# Shaping a nanobody against a Streptomyces DUF6197 family protein

Target, a DUF6197 family protein from Streptomyces: MPSTHRVLRRMATVINTHGLHRGEQFAAHGPTDALDICAIAYIVAEDRPAPAVFFNDEVASFELIEASDRAMAAIRAISAALDTEPCDTNGGPDYIEHVSNWAATPPIGATEPPTTSEVIGRILRAADSIARDHTLPPHHHAA

Starting nanobody: QVQLQESGGGLVQPGGSLRLSCAASGTDVSLTALGWYRQAPGKERELVASIDVKSFPLYAESVEGRFTISRDNVKNTLYLQMNSLKPEDTAMYYCRDWDTDSWGQGTQVTVSS

The nanobody's CDR2 loop lies across a largely hydrophobic patch (target Val14, His18, Leu35 and Ile43) and reaches target Phe55 and the loop around Gly30. All three CDRs meet at target Pro49. Residues are numbered sequentially along each chain, not by an antibody scheme.

Every structure here, and every verdict on binding, comes from computation rather than experiment. Each trial modifies the best design so far, called the working design, and is compared with it.

## The hydrophobic patch and CDR3

Trial 1 combines F56M in CDR2 with D99E in CDR3, and the variant is predicted to bind better. Met56 keeps target His18 and Leu35 and adds Asp33, but gives up Val14, Ala34 and Ile43. Binder Glu61 also leaves target Arg10. Where Asp99 has no steady partner, the longer Glu99 hydrogen-bonds to the backbone of target Ala52. Either substitution could supply the gain, and both are kept.

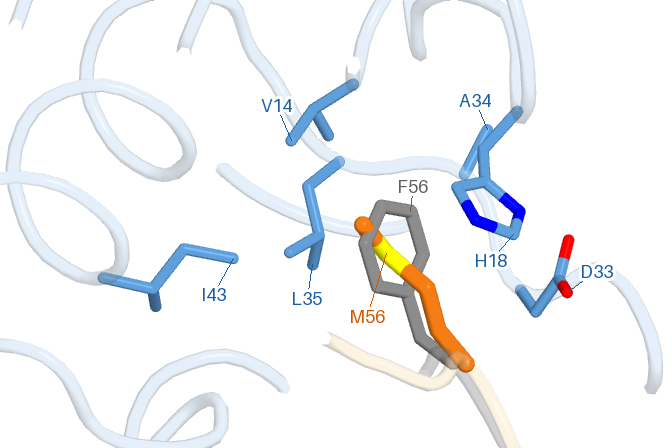
F56M near target Val14, His18 and Leu35, with the old side chain gray, the new one orange and target residues blue. In every panel, a dashed line is a polar contact in that particular model; the discussion ignores those that don't recur across predictions.

Trial 2 makes W98F in CDR3, and the modelled interaction gets much stronger. Both rings rest against target Arg48 and Pro49, and binder Glu61 loses a salt bridge to target Arg6, so the contacts do not explain the gain. The smaller ring may simply fit better. Phe98 joins the working design.

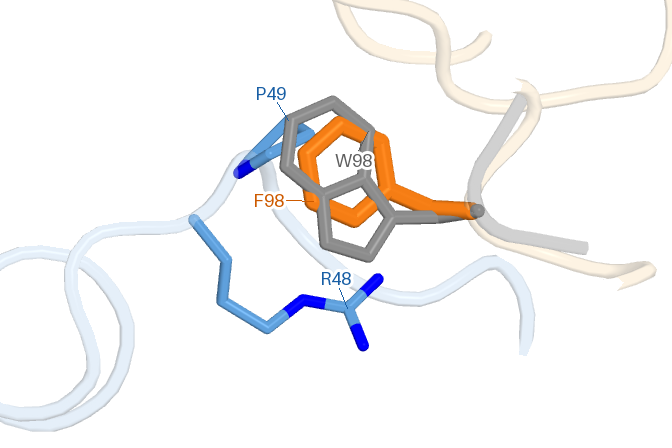
W98F beside target Arg48 and Pro49.

## CDR2 and the target's Gly30 loop

Trial 3, K54N, leaves predicted binding about the same. Lys54 hydrogen-bonds to the backbone of target Gly30, while Asn54 also bonds to those of Ala28 and Thr32. Losing lysine's contact with the oppositely charged target Asp33 may offset the extra bonds. The substitution is not kept.

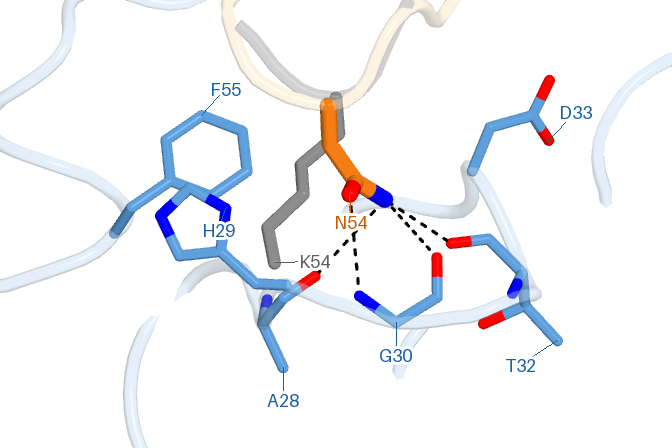
K54N with target Ala28, Gly30, Thr32 and Asp33.

Trial 4 joins K54N to A33P in CDR1 and P57D in CDR2, and ranks higher. Asn54 again makes its backbone bonds, and Pro33 touches target Pro49 as alanine does, perhaps stiffening CDR1. Asp57 preserves a backbone hydrogen bond with target His18, although it sits near the like-charged target Asp33. Binder Glu99 loses a salt bridge to target Arg48. Since K54N alone is neutral, the gain probably needs at least one of its companions. All three are carried forward.

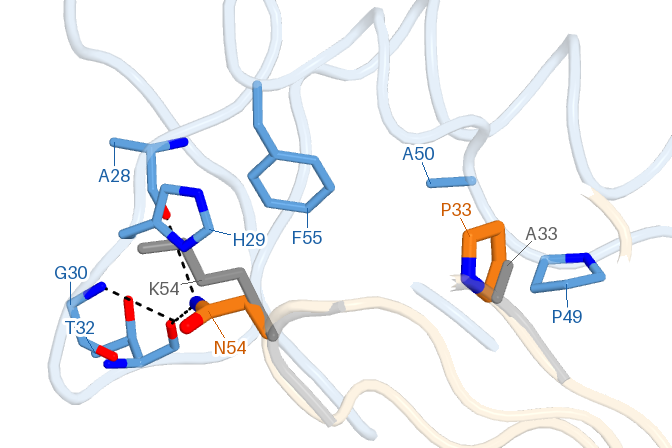
K54N and A33P with target Ala28, Gly30, Thr32 and Pro49.

Trial 5 introduces N54D, L58Y and Y59L, which together are predicted to weaken binding greatly. The variant cannot be placed reliably, so its contacts are unknown. Aspartate lacks asparagine's side-chain hydrogen-bond donor, and tyrosine may crowd the space that Leu58 fills against target Val14 and Ile43. The working design stands.

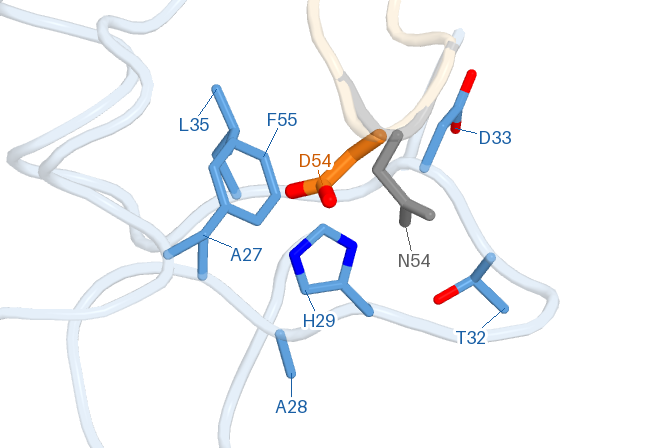
N54D, overlaid on the working design's pose, near target Ala28, Thr32 and Asp33.

## Around target Pro49

Trial 6 tests I51L in CDR2, which ranks about level and is not adopted. Either side chain only grazes target Pro49, so this conservative exchange probably alters little at the interface.

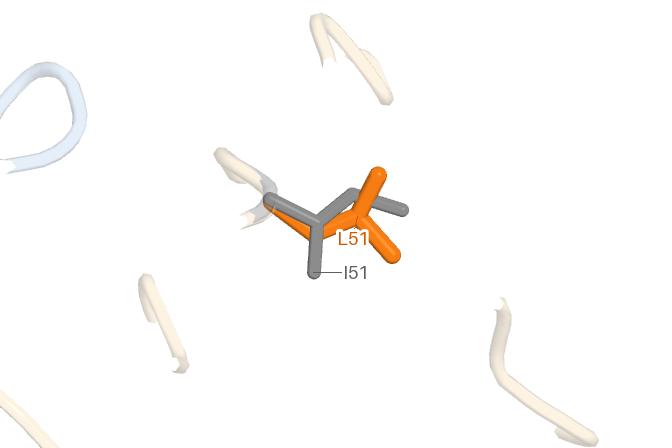
I51L, with no target residue near enough to draw.

Trial 7 pairs S50R with D52N, and the modelled interaction gets much weaker. In the working design, Ser50 lies against target Pro49, and Asp52 against target Ala50 and Phe55. Arginine may be too bulky here, or the lost negative charge may matter, but no dependable complex emerges to show which. Both are dropped.

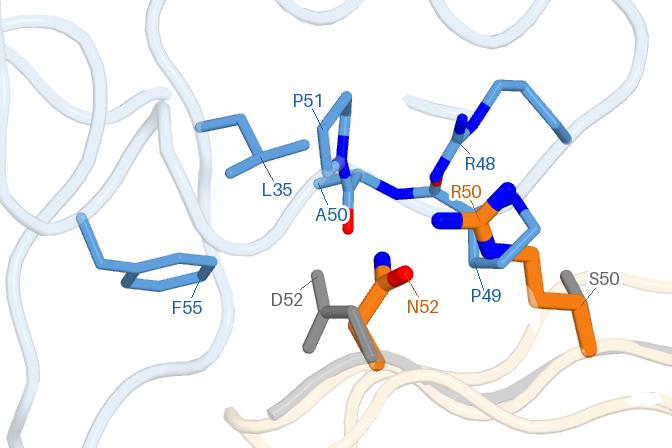
S50R and D52N, overlaid on the working design's pose, near target Pro49, Ala50 and Phe55.

Trial 8, with L34F, Y59K and F98I, ranks far lower and is discarded. Binder position 34 remains marginal to the interface, and Lys59 keeps tyrosine's backbone bond to target Arg10. Ile98 retains target Pro49 but loses Arg48, suggesting that a flat ring suits this surface better than a branched chain. However, binder Leu58 also shifts from target Val14 to Arg48, and Glu99 stops packing against target Ala52, so the cause is not isolated.

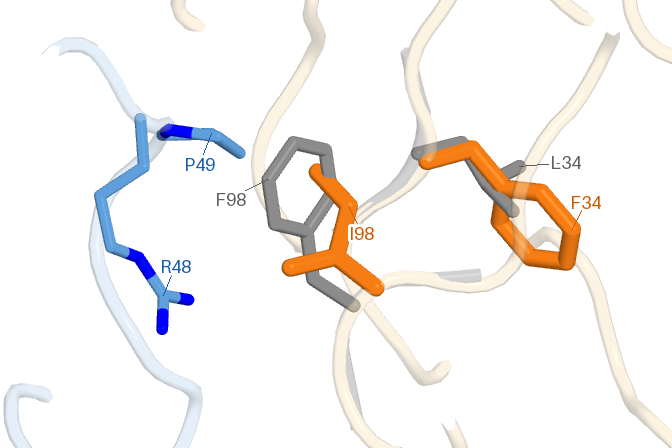
F98I and L34F with target Arg48 and Pro49.

## The CDR2 face, from target Phe55 to His18

Trial 9 makes N54K, M56F and E99N, and the variant is predicted to bind worse. Of the bonds to the target loop, Lys54 keeps only that to Gly30. Phe56 adds target Ile40 and Ile43, while Asn99 loses glutamate's hold on target Ala52. Because lysine and asparagine rank alike in trial 3, positions 56 and 99 are the likelier causes. None is kept.

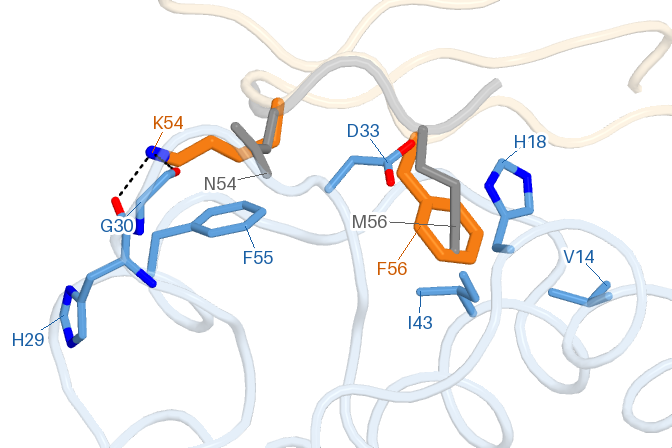
M56F and N54K with target His18, Gly30, Ile43 and Phe55.

Trial 10 combines L34I, N54D and F98M, which are predicted to weaken binding sharply and are set aside. No trustworthy arrangement is found. The set removes both the amide that bonds to the target loop and the ring that covers target Arg48 and Pro49, and either loss could contribute.

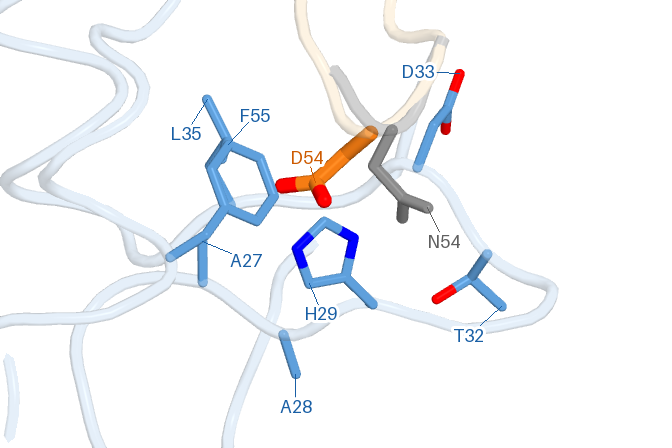
N54D, overlaid on the working design's pose, beside target His29, Thr32 and Asp33.

Trial 11 brings I51N, N54V and D57N, and ranks far lower. Val54 still touches target Phe55, but its side chain cannot hydrogen-bond to the loop. Asn57 loses the backbone bond to target His18, and the polar Asn51 may disturb the nanobody's own packing. The working design is unchanged.

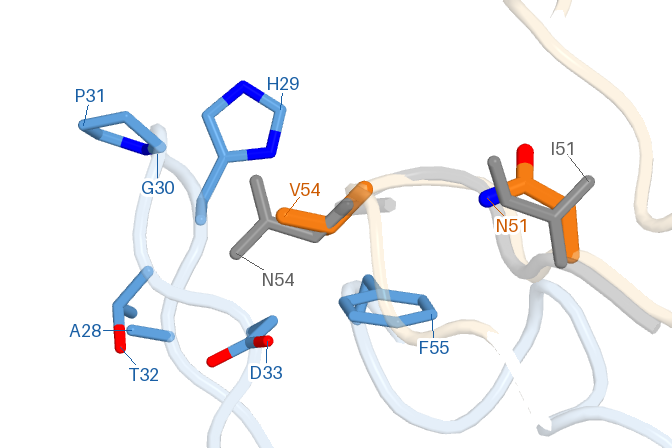
N54V and I51N with target Ala28, Gly30, Thr32 and Phe55.

Trial 12 applies S50A, D52N and S55W, and the modelled interaction becomes much weaker. The pose is too uncertain to assign contacts. Tryptophan adds considerable bulk where Ser55 only brushes target Asp33. D52N recurs from trial 7, which casts suspicion on it without isolating it. All three are dropped.

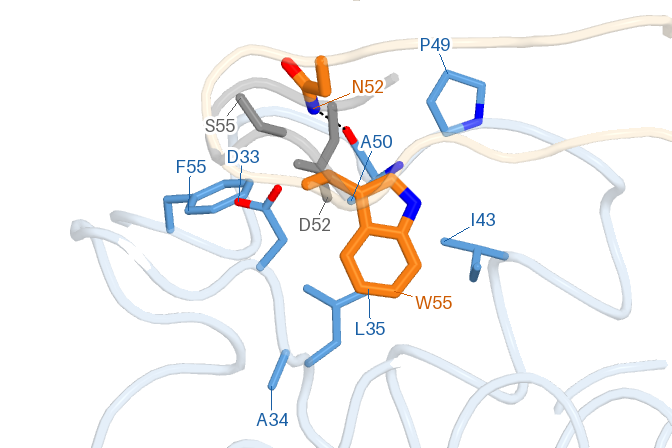
S55W and D52N with target Asp33, Ala50 and Phe55.

Trial 13, N54E with E99D, is predicted to bind worse and is not retained. Glu54 hydrogen-bonds to target His29 but gives up asparagine's bonds to the loop backbone. The shorter Asp99 scarcely reaches target Ala52, consistent with length mattering at this position.

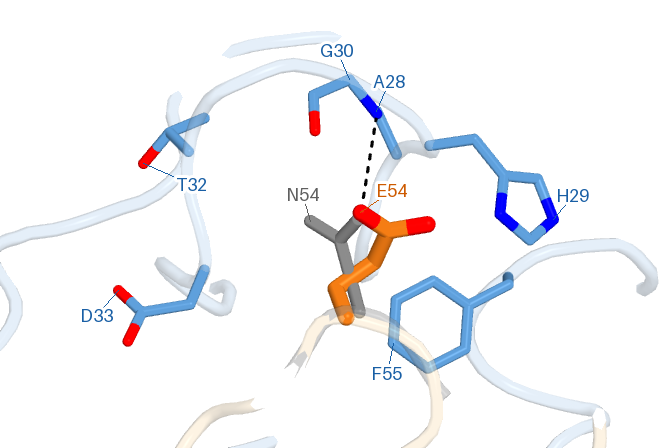
N54E beside target His29, Gly30 and Phe55.

Trial 14 makes S50D, N54F and Y59H, and ranks much lower. Asp50 still meets target Pro49, and His59 keeps the backbone bond to target Arg10. Phe54 touches target His29 and Phe55 without bonding to the loop, and binder Glu99 loses its packing against target Ala52. These losses, or the new charge beside target Pro49, may be responsible. None is carried forward.

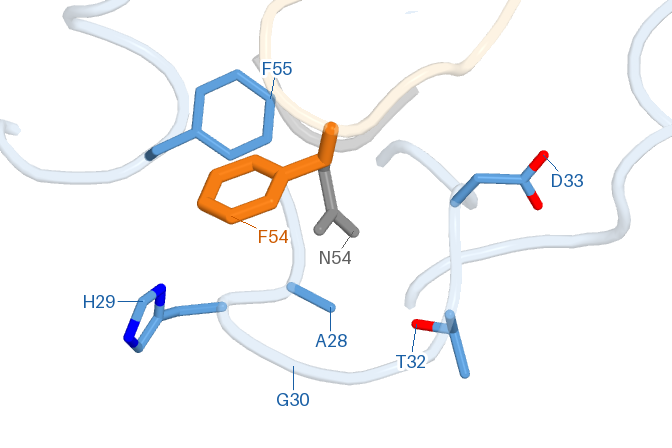
N54F with target His29, Thr32 and Phe55.

Trial 15 restores two starting residues through P33A and M56F, and the modelled interaction gets weaker. Ala33 still contacts target Pro49. Phe56 adds target Ala34 and Ile43, yet binder Asn54 loses its bond to target Gly30. The ring may displace CDR2, or CDR1 may miss proline's rigidity. Neither is kept.

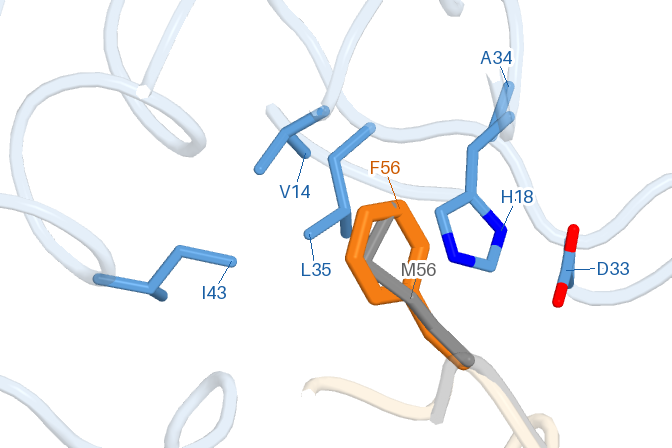
M56F among target Val14, His18, Ala34, Leu35 and Ile43.

## The whole interface

The best design comes from trial 4. It carries A33P, K54N, F56M, P57D, W98F and D99E, has a confidently modelled interface, and is predicted to bind far better than the starting nanobody.

Final nanobody: QVQLQESGGGLVQPGGSLRLSCAASGTDVSLTPLGWYRQAPGKERELVASIDVNSMDLYAESVEGRFTISRDNVKNTLYLQMNSLKPEDTAMYYCRDFETDSWGQGTQVTVSS

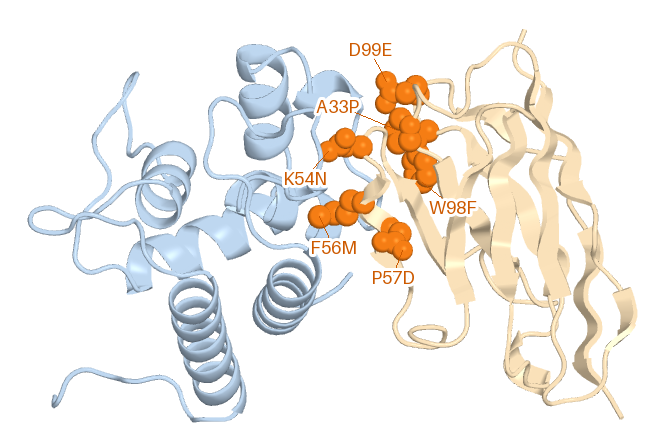
The final complex, with the target pale blue, the binder pale orange and side chains that differ from the start as orange spheres.

The predictions favor a compact aromatic ring at binder position 98, against target Arg48 and Pro49. Phenylalanine there is the only gain traced to a single substitution. On the evidence of combinations, they also favor flexible Met56 on the hydrophobic patch, Glu99 long enough to reach target Ala52, and Pro33 and Asp57 alongside Asn54. Position 54 appears to need a hydrogen-bond donor for the target loop, whereas position 59 bonds through its backbone.

Acidic or hydrophobic residues at binder position 54, nonaromatic residues at 98 and shorter ones at 99 all occur in lower-ranked combinations and are best avoided, as are replacements of Ser50 and Asp52. Extra contacts alone are a poor guide: Phe56 touches more of this target than Met56, yet the design with methionine ranks higher in each comparison.